# A helical minibinder on the surface of TsaE

The binder covered a patch of helix, loop and a little strand, where an exposed tryptophan and several aliphatic side chains lay among acidic residues. The patch belonged to TsaE, a tRNA threonylcarbamoyladenosine biosynthesis protein from Methylomarinovum. All structures and binding outcomes described here were predicted by computation, and none was measured.

Target sequence: MAATTGQRLSAFLPDPEATAAFGKRLARCLEAGVVVYLEGPLGAGKTTLVRALLSDRGYRGRVKSPTYTLVETYPGVVHLDLYRLADPEELEWLGVRDYLDGETIVLAEWAEKGRGVLPPPDLVVRLTPEGEGRRVTVTAAGPKGEPILRCLAQI

Starting binder, 68 residues: DNYRRMERFLRRYGEEDADEIRRFYRRDREFRRLFDRFLDKYGGNDEELRERFALYHPVILRRFRRRQ

A model of the two together, with the target as the first chain:
Amino acid sequence: MAATTGQRLSAFLPDPEATAAFGKRLARCLEAGVVVYLEGPLGAGKTTLVRALLSDRGYRGRVKSPTYTLVETYPGVVHLDLYRLADPEELEWLGVRDYLDGETIVLAEWAEKGRGVLPPPDLVVRLTPEGEGRRVTVTAAGPKGEPILRCLAQI
Amino acid sequence: DNYRRMERFLRRYGEEDADEIRRFYRRDREFRRLFDRFLDKYGGNDEELRERFALYHPVILRRFRRRQ
Repeated sequence: MAATTGQRLSAFLPDPEATAAFGKRLARCLEAGVVVYLEGPLGAGKTTLVRALLSDRGYRGRVKSPTYTLVETYPGVVHLDLYRLADPEELEWLGVRDYLDGETIVLAEWAEKGRGVLPPPDLVVRLTPEGEGRRVTVTAAGPKGEPILRCLAQI
Repeated sequence: DNYRRMERFLRRYGEEDADEIRRFYRRDREFRRLFDRFLDKYGGNDEELRERFALYHPVILRRFRRRQ
């Protein structure tokens, strides 16, 4: 069940299947070039959400663990996991600017590690533990995020 | 010089992609600058150098392969 306050939507996700269902809804509402920050503690379900999002967009291959890769690319999507990034300036070395092209959706986990170099988000999706499930909170952090939030509220 | 430094690093750590790194280093000016900066920053600590290289080099190689 989702609650919306104009710039923010909140919903309870009782199990991993609910997290995957939400990821698919998000995929249907995202537009080209949008920057999404995925927040939450380790184990909160961020990778489950990303797998479901990519699946809904038609990606049939293996979604690799972000443990050793920092950057994974898929058609129209780049997935960044910056947990192990040593220095934000090193995003330049990894070629992250190449994906800031207005066409590629950027999904960034641990985006605070890239502060000062990674662009600000259009949308922030936060997963936090709540009881035996998760609370997802989606915040429109810029003008591109507002239509996405409205889309998520309708479906 | 910087090529010798790069070669010493690759020989010491025996990396899987060493031949490809050598090729990019010889042929691509931007790759050379990037790799030299990496070695400047991390070359004073062997453990950190190895950890950062293992983490970063596959992403960096993928970036430069795409430029082919």

The binder's third helix lay against target W93 and the nearby acids D87, E90 and E92. Its fourth helix ran from target R84 and A86, past L70, V71 and L94, to Y99. Each mutant was made from the best design so far, called the baseline, and compared with it. Mutations always refer to the binder.

## L34A

Binder L34, in the third helix, rested against target W93. Following L34A, the binder was predicted to bind more weakly. Alanine made no lasting contact, probably being too short to reach the indole ring. A salt bridge appeared between binder R63 and target D98, but the mutation was dropped.

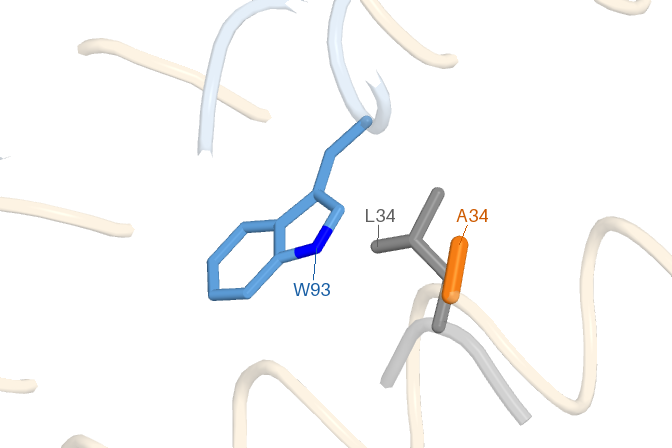
L34A beside target W93, with the old side chain in gray, the new one in orange and target residues in blue. Dashes in these pictures mark polar contacts in a single prediction; only those that persist from model to model count as bonds in the text.

## R37Q

Binder R37, a turn further along, formed a salt bridge with target E92. The R37Q mutant was modelled as neither appreciably stronger nor weaker than the baseline. Glutamine lay against target W93 and hydrogen-bonded to it, apparently making up for the lost ion pair. The baseline stood.

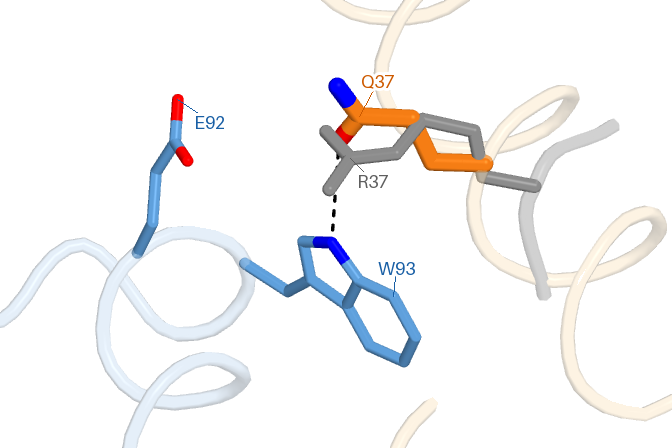
R37Q with target E92 and W93.

## L55I/R63E

In the fourth helix, binder L55 touched target L70 and R84, while R63 hydrogen-bonded to the backbone of target E92 and W93 and lay against G95. Bearing L55I/R63E, the binder was expected to bind less strongly, and the pair was discarded. No reliable pose emerged. Glutamate may have been repelled by this acidic region, or the branched isoleucine may have fitted poorly.

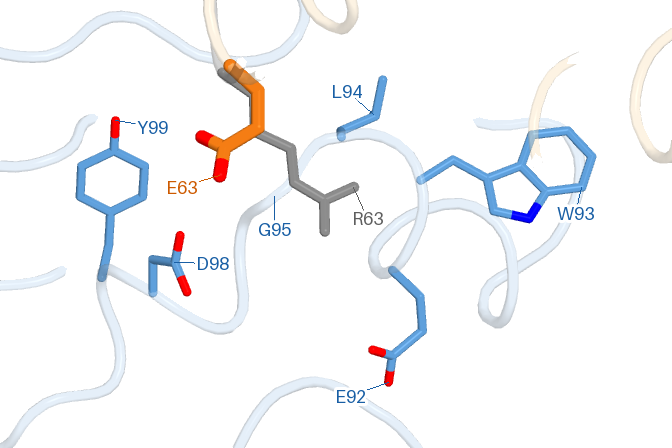
R63E near target E92, W93, G95 and D98.

## R37L/R63K

This mutant replaced binder R37, the partner of target E92, and R63, which bonded to the target backbone. Predicted binding with R37L/R63K worsened. Leucine only grazed target W93, and lysine stayed against G95 without the hydrogen bonds. Binder K41 gained contact with W93, but I60 lost it, and Y56 lost its bond to target A86. Lysine may have been a poor substitute for arginine's branched hydrogen-bond donor, although R37L could also have been responsible. Neither was kept.

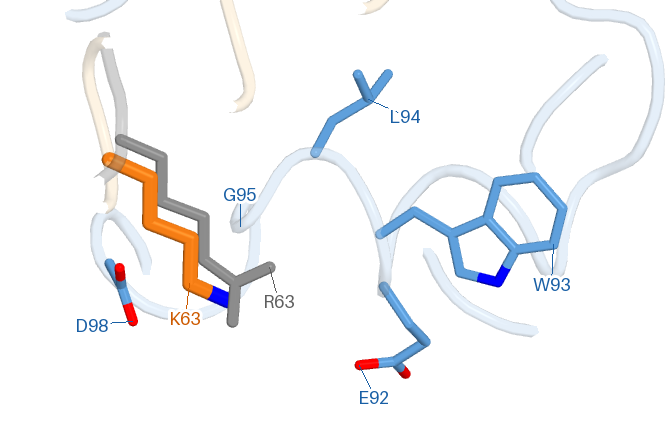
R63K near target E92, W93 and G95.

## L55W/R63Y

Aromatic rings replaced binder L55, which lay on target L70 and R84, and R63, beside target E92, W93 and G95. The L55W/R63Y substitutions sharply reduced predicted affinity and were rejected. The model could not place the binder with confidence. Crowding by either ring, or loss of the arginine's bonds, was a plausible cause.

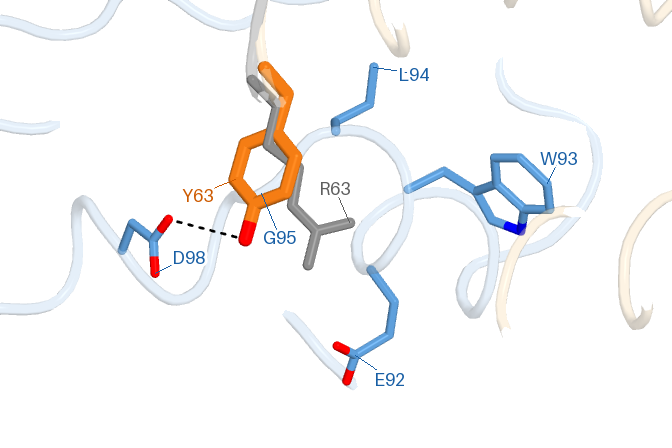
R63Y near target E92, W93 and G95.

## Y42H/Y56H

Both binder tyrosines hydrogen-bonded to target E90 and touched E90 and W93. Y56 also contacted target L70, L85 and L94 and bonded to the backbone of A86. Versus the baseline, Y42H/Y56H was computed to bind far worse, and it was set aside. No dependable pose was found. The smaller, more polar histidines probably left the centre of the interface poorly filled, though their effects could not be separated here.

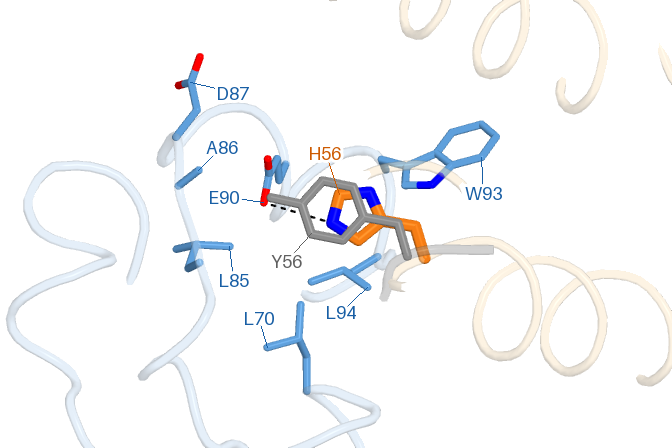
Y56H among target L70, A86, E90, W93 and L94.

## R52M

Binder R52, in the fourth helix, hydrogen-bonded to the backbone of target R84 and rested on A86. Following R52M, the binder was predicted to bind much more weakly, so arginine stayed. The pose became uncertain. Methionine is long but has neither a charge nor a side-chain donor, which suggested that arginine's polar tip anchored this loop.

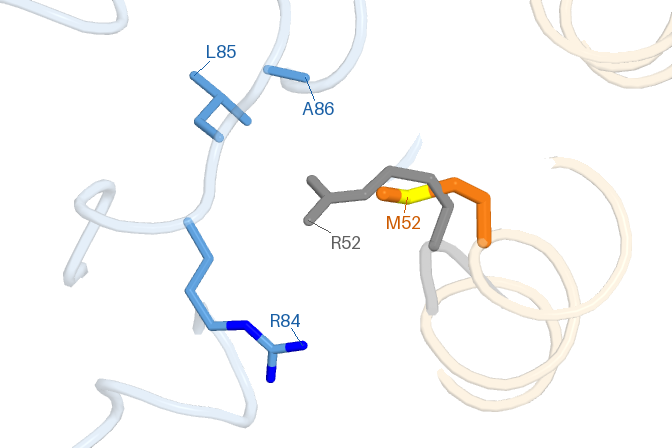
R52M beside target R84, L85 and A86.

## L34M/R37Q

Binder L34 touched target W93, and R37 paired with target E92. Built from the baseline, the L34M/R37Q mutant was the stronger binder in the prediction and became the new baseline. Both new side chains lay against W93, glutamine hydrogen-bonded to it, and binder R63 gained a salt bridge with target D98.

Because R37Q alone had been neutral, the gain pointed to methionine, by itself or together with glutamine. Its flexible chain may have fitted the indole better. The D98 bridge was an insufficient explanation, since it had also appeared with L34A.

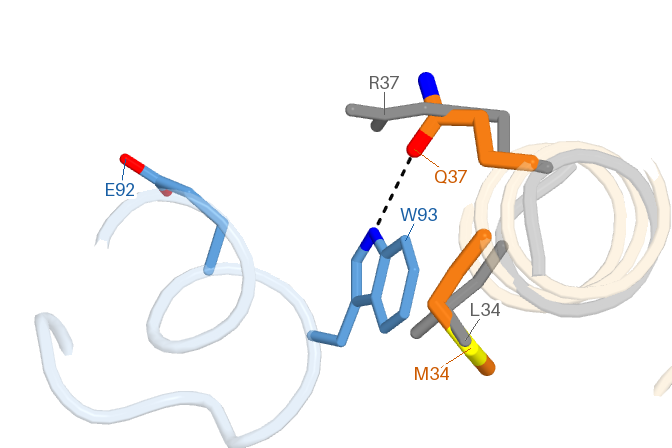
L34M and R37Q with target E92 and W93.

## H57F

Binder H57 sat in the fourth helix without lasting contact with the target. Bearing H57F, the binder was expected to bind more strongly, and the mutation joined the baseline. Phenylalanine made no lasting contact either, so the interface did not explain the gain. Better packing within the binder was one possibility.

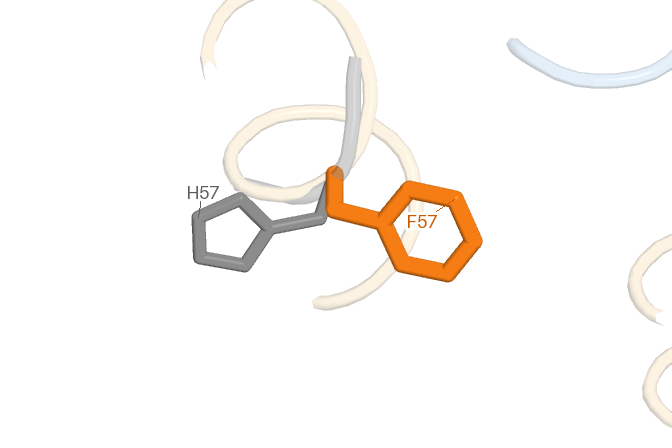
H57F, with no target residue near enough to be drawn.

## Y42K

Binder Y42, in the third helix, hydrogen-bonded to target E90 and lay against E90 and W93. Modelled binding with Y42K worsened greatly, and tyrosine was retained. Despite the acids nearby, lysine found no stable partner. A complementary charge apparently could not replace a rigid ring that both covered surface and positioned a hydroxyl.

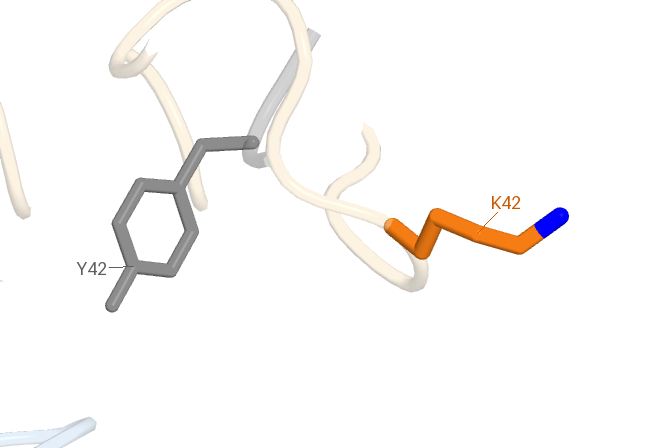
Y42K with the old binder laid onto the new pose and no target residue near enough to be drawn.

## F38Y

Binder F38, also in the third helix, pressed against target W93. The F38Y substitution was essentially neutral for predicted affinity and was not adopted. Tyrosine preserved the contact and added no new bond, suggesting that the shared ring did the work.

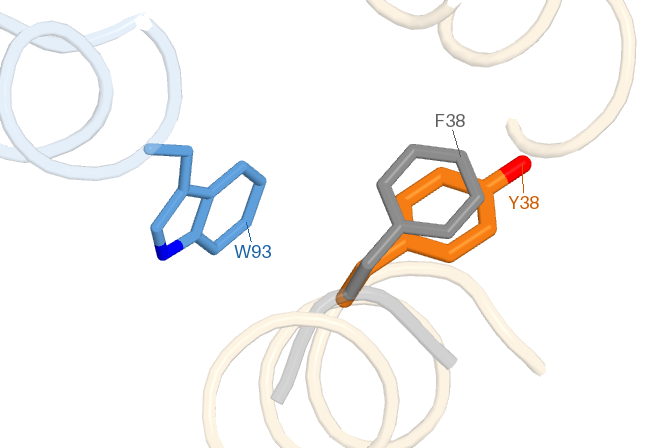
F38Y beside target W93.

## K41M

Binder K41, in the third helix, formed salt bridges with target D87 and E90. Versus the baseline, K41M was computed to bind far worse, so lysine remained. Methionine only brushed target D87, E90 and W93. With a similar shape but no charge, it presumably offered little to the carboxylates.

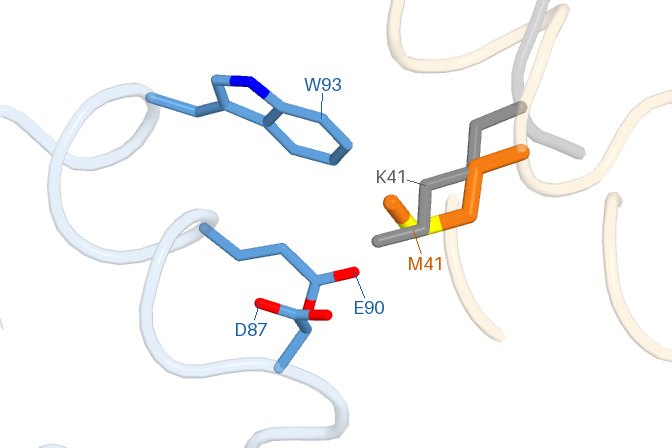
K41M near target D87, E90 and W93.

## K41F/R52K

Binder K41 paired with target D87 and E90, while R52 held the target loop at R84 and A86. Following K41F/R52K, the binder was predicted to bind much more weakly, and both mutations were dropped. Phenylalanine scarcely reached E90, and lysine scarcely reached R84 and A86. Losing the charge at 41 might have sufficed, as K41M suggested, so the cost of R52K itself remained unknown.

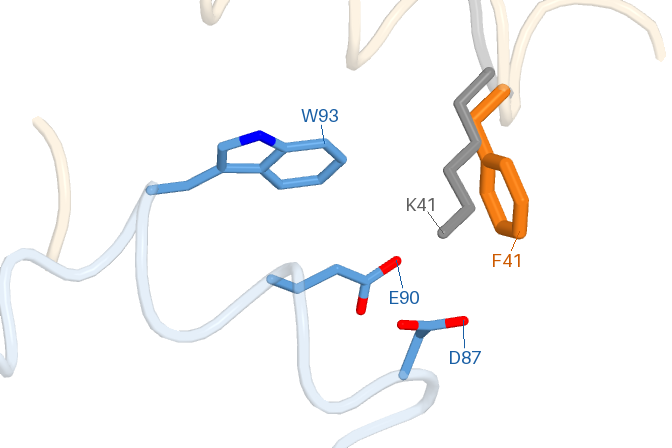
K41F near target D87, E90 and W93.

## E51I/Y56D

Binder E51, in the fourth helix, only grazed target R84. Y56 lay among target L70, E90, W93 and L94 and bonded to A86 and E90. The E51I/Y56D mutant was modelled as by far the weaker binder, and the baseline stood. No trustworthy pose emerged. A short acid amid nonpolar groups and next to E90 was the likelier cause, but E51I was not tested alone.

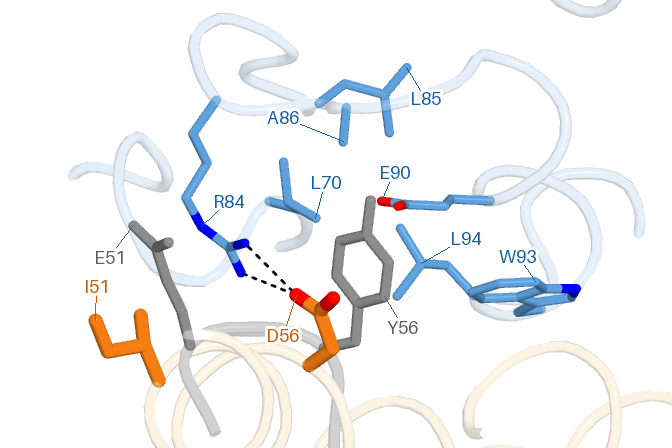
E51I and Y56D near target L70, R84, E90, W93 and L94.

## Y56L

This mutant changed only binder Y56, with its broad packing and its hydrogen bonds to target E90 and the A86 backbone. Bearing Y56L, the binder was expected to bind more strongly, and it became the baseline.

Leucine gave up those bonds and the L70 contact but nestled against target E90, W93 and L94. Binder R52 now formed a salt bridge with E90, while K41 switched from E90 to E89 and gained contact with W93. Binder R63 lost its bond to the E92 backbone. The site seemed to need nonpolar filling more than a hydroxyl, and the smaller residue may have let the neighbouring charges pair more favorably.

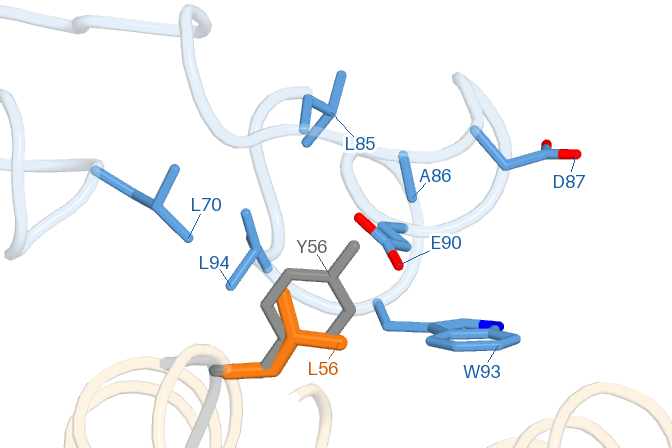
Y56L among target L70, A86, E90, W93 and L94.

## R52T

Binder R52 now paired with target E90 as well as holding R84 and A86. Predicted binding with R52T worsened severely, and arginine was kept. Threonine hardly reached E90, and binder K41 lost its contacts with target E89 and W93, although R63 regained its E92 bond. Taken with R52M, this suggested that the position needed both reach and a charged, hydrogen-bonding tip.

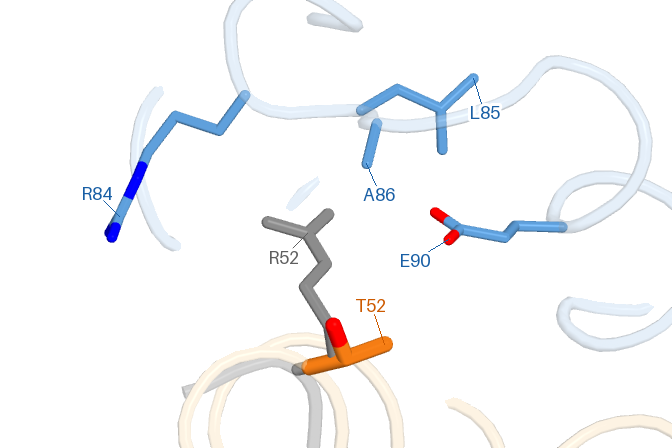
R52T near target R84, A86 and E90.

## R66H

Binder R66, near the end of the fourth helix, hydrogen-bonded to target Y99. The R66H substitution left computed affinity about the same and was not carried forward. Histidine made no lasting contact, while binder R63 bonded again to the target E92 backbone. The peripheral Y99 bond was probably worth little.

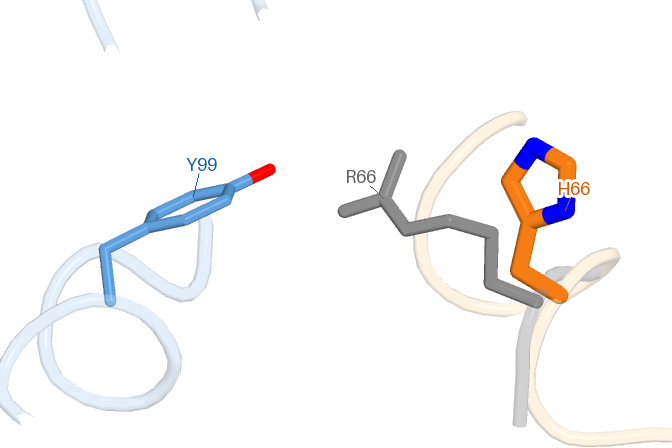
R66H near target Y99.

## L56H

Binder L56 sat against target E90, W93 and L94. Versus the baseline, L56H was predicted to bind far worse, so leucine stayed. Histidine hydrogen-bonded to E90 and touched E90 and L94, but lost W93; binder R63 recovered its E92 bond. Tyrosine and leucine had both reached W93, suggesting that this packing mattered more than a bond to E90.

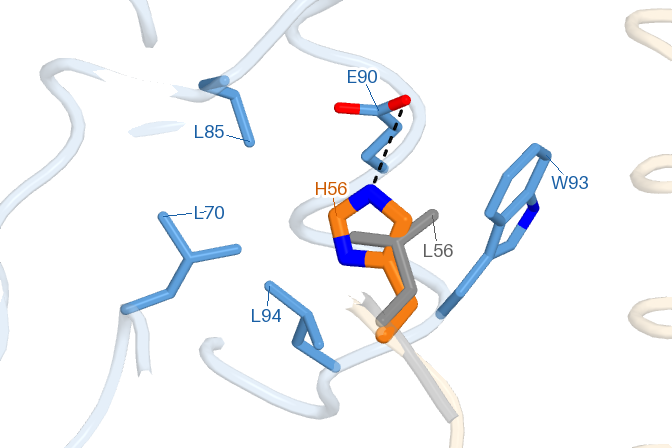
L56H among target E90, W93 and L94.

## L55R/V59I

Binder L55 touched target L70 and R84, and V59, a turn along the fourth helix, touched target V71 and L94. Following L55R/V59I, the binder was expected to bind more weakly, and the pair was rejected. Arginine kept the leucine's contacts and bonded to the backbone of target Y68, but brought a positive charge close to R84. Isoleucine kept L94 and lost V71, and binder R63 regained its E92 bond. Charge repulsion, poorer packing or both could have accounted for the decline.

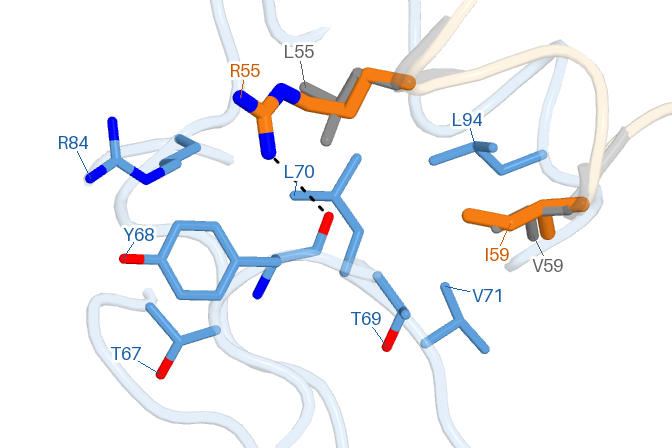
L55R and V59I near target Y68, L70, V71, R84 and L94.

## The resulting design

The best design carried L34M/R37Q/Y56L/H57F. It was predicted to bind far better than the starting binder, with a confidently modelled interface.

Final sequence: DNYRRMERFLRRYGEEDADEIRRFYRRDREFRRMFDQFLDKYGGNDEELRERFALLFPVILRRFRRRQ

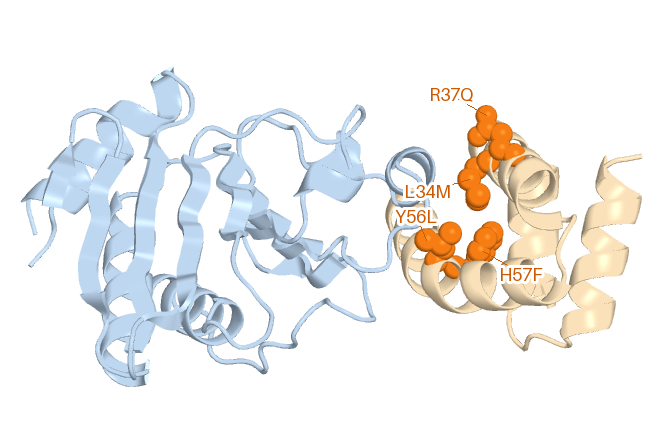
The final complex, with the target in pale blue, the binder in pale orange and the side chains that differ from the start as orange spheres.

## What the TsaE surface favored

The predictions favored close, largely nonpolar packing around target W93 and L94. On the binder, this meant methionine at 34 alongside glutamine at 37, an aromatic ring at 38, tyrosine at 42 and leucine at 56. Binder I60 completed that cover but was never varied. Phenylalanine was preferred to histidine at 57, without direct target contact.

Around this core, the predictions favored long, positive side chains: binder K41 for target D87 and E89, and binder R52 for target E90 and the R84 backbone. Binder L55, V59 and R63 also appeared best retained, though they were changed only in double mutants. Position 66 tolerated the loss of its hydrogen bond.

The changes to avoid, by these predictions, were shortening 34 to alanine, removing the charge at 41 or 52, putting lysine at 42, and placing a small polar or acidic residue at 56. An acid at 63 and bulk or positive charge at 55 were also suspect, on less direct evidence.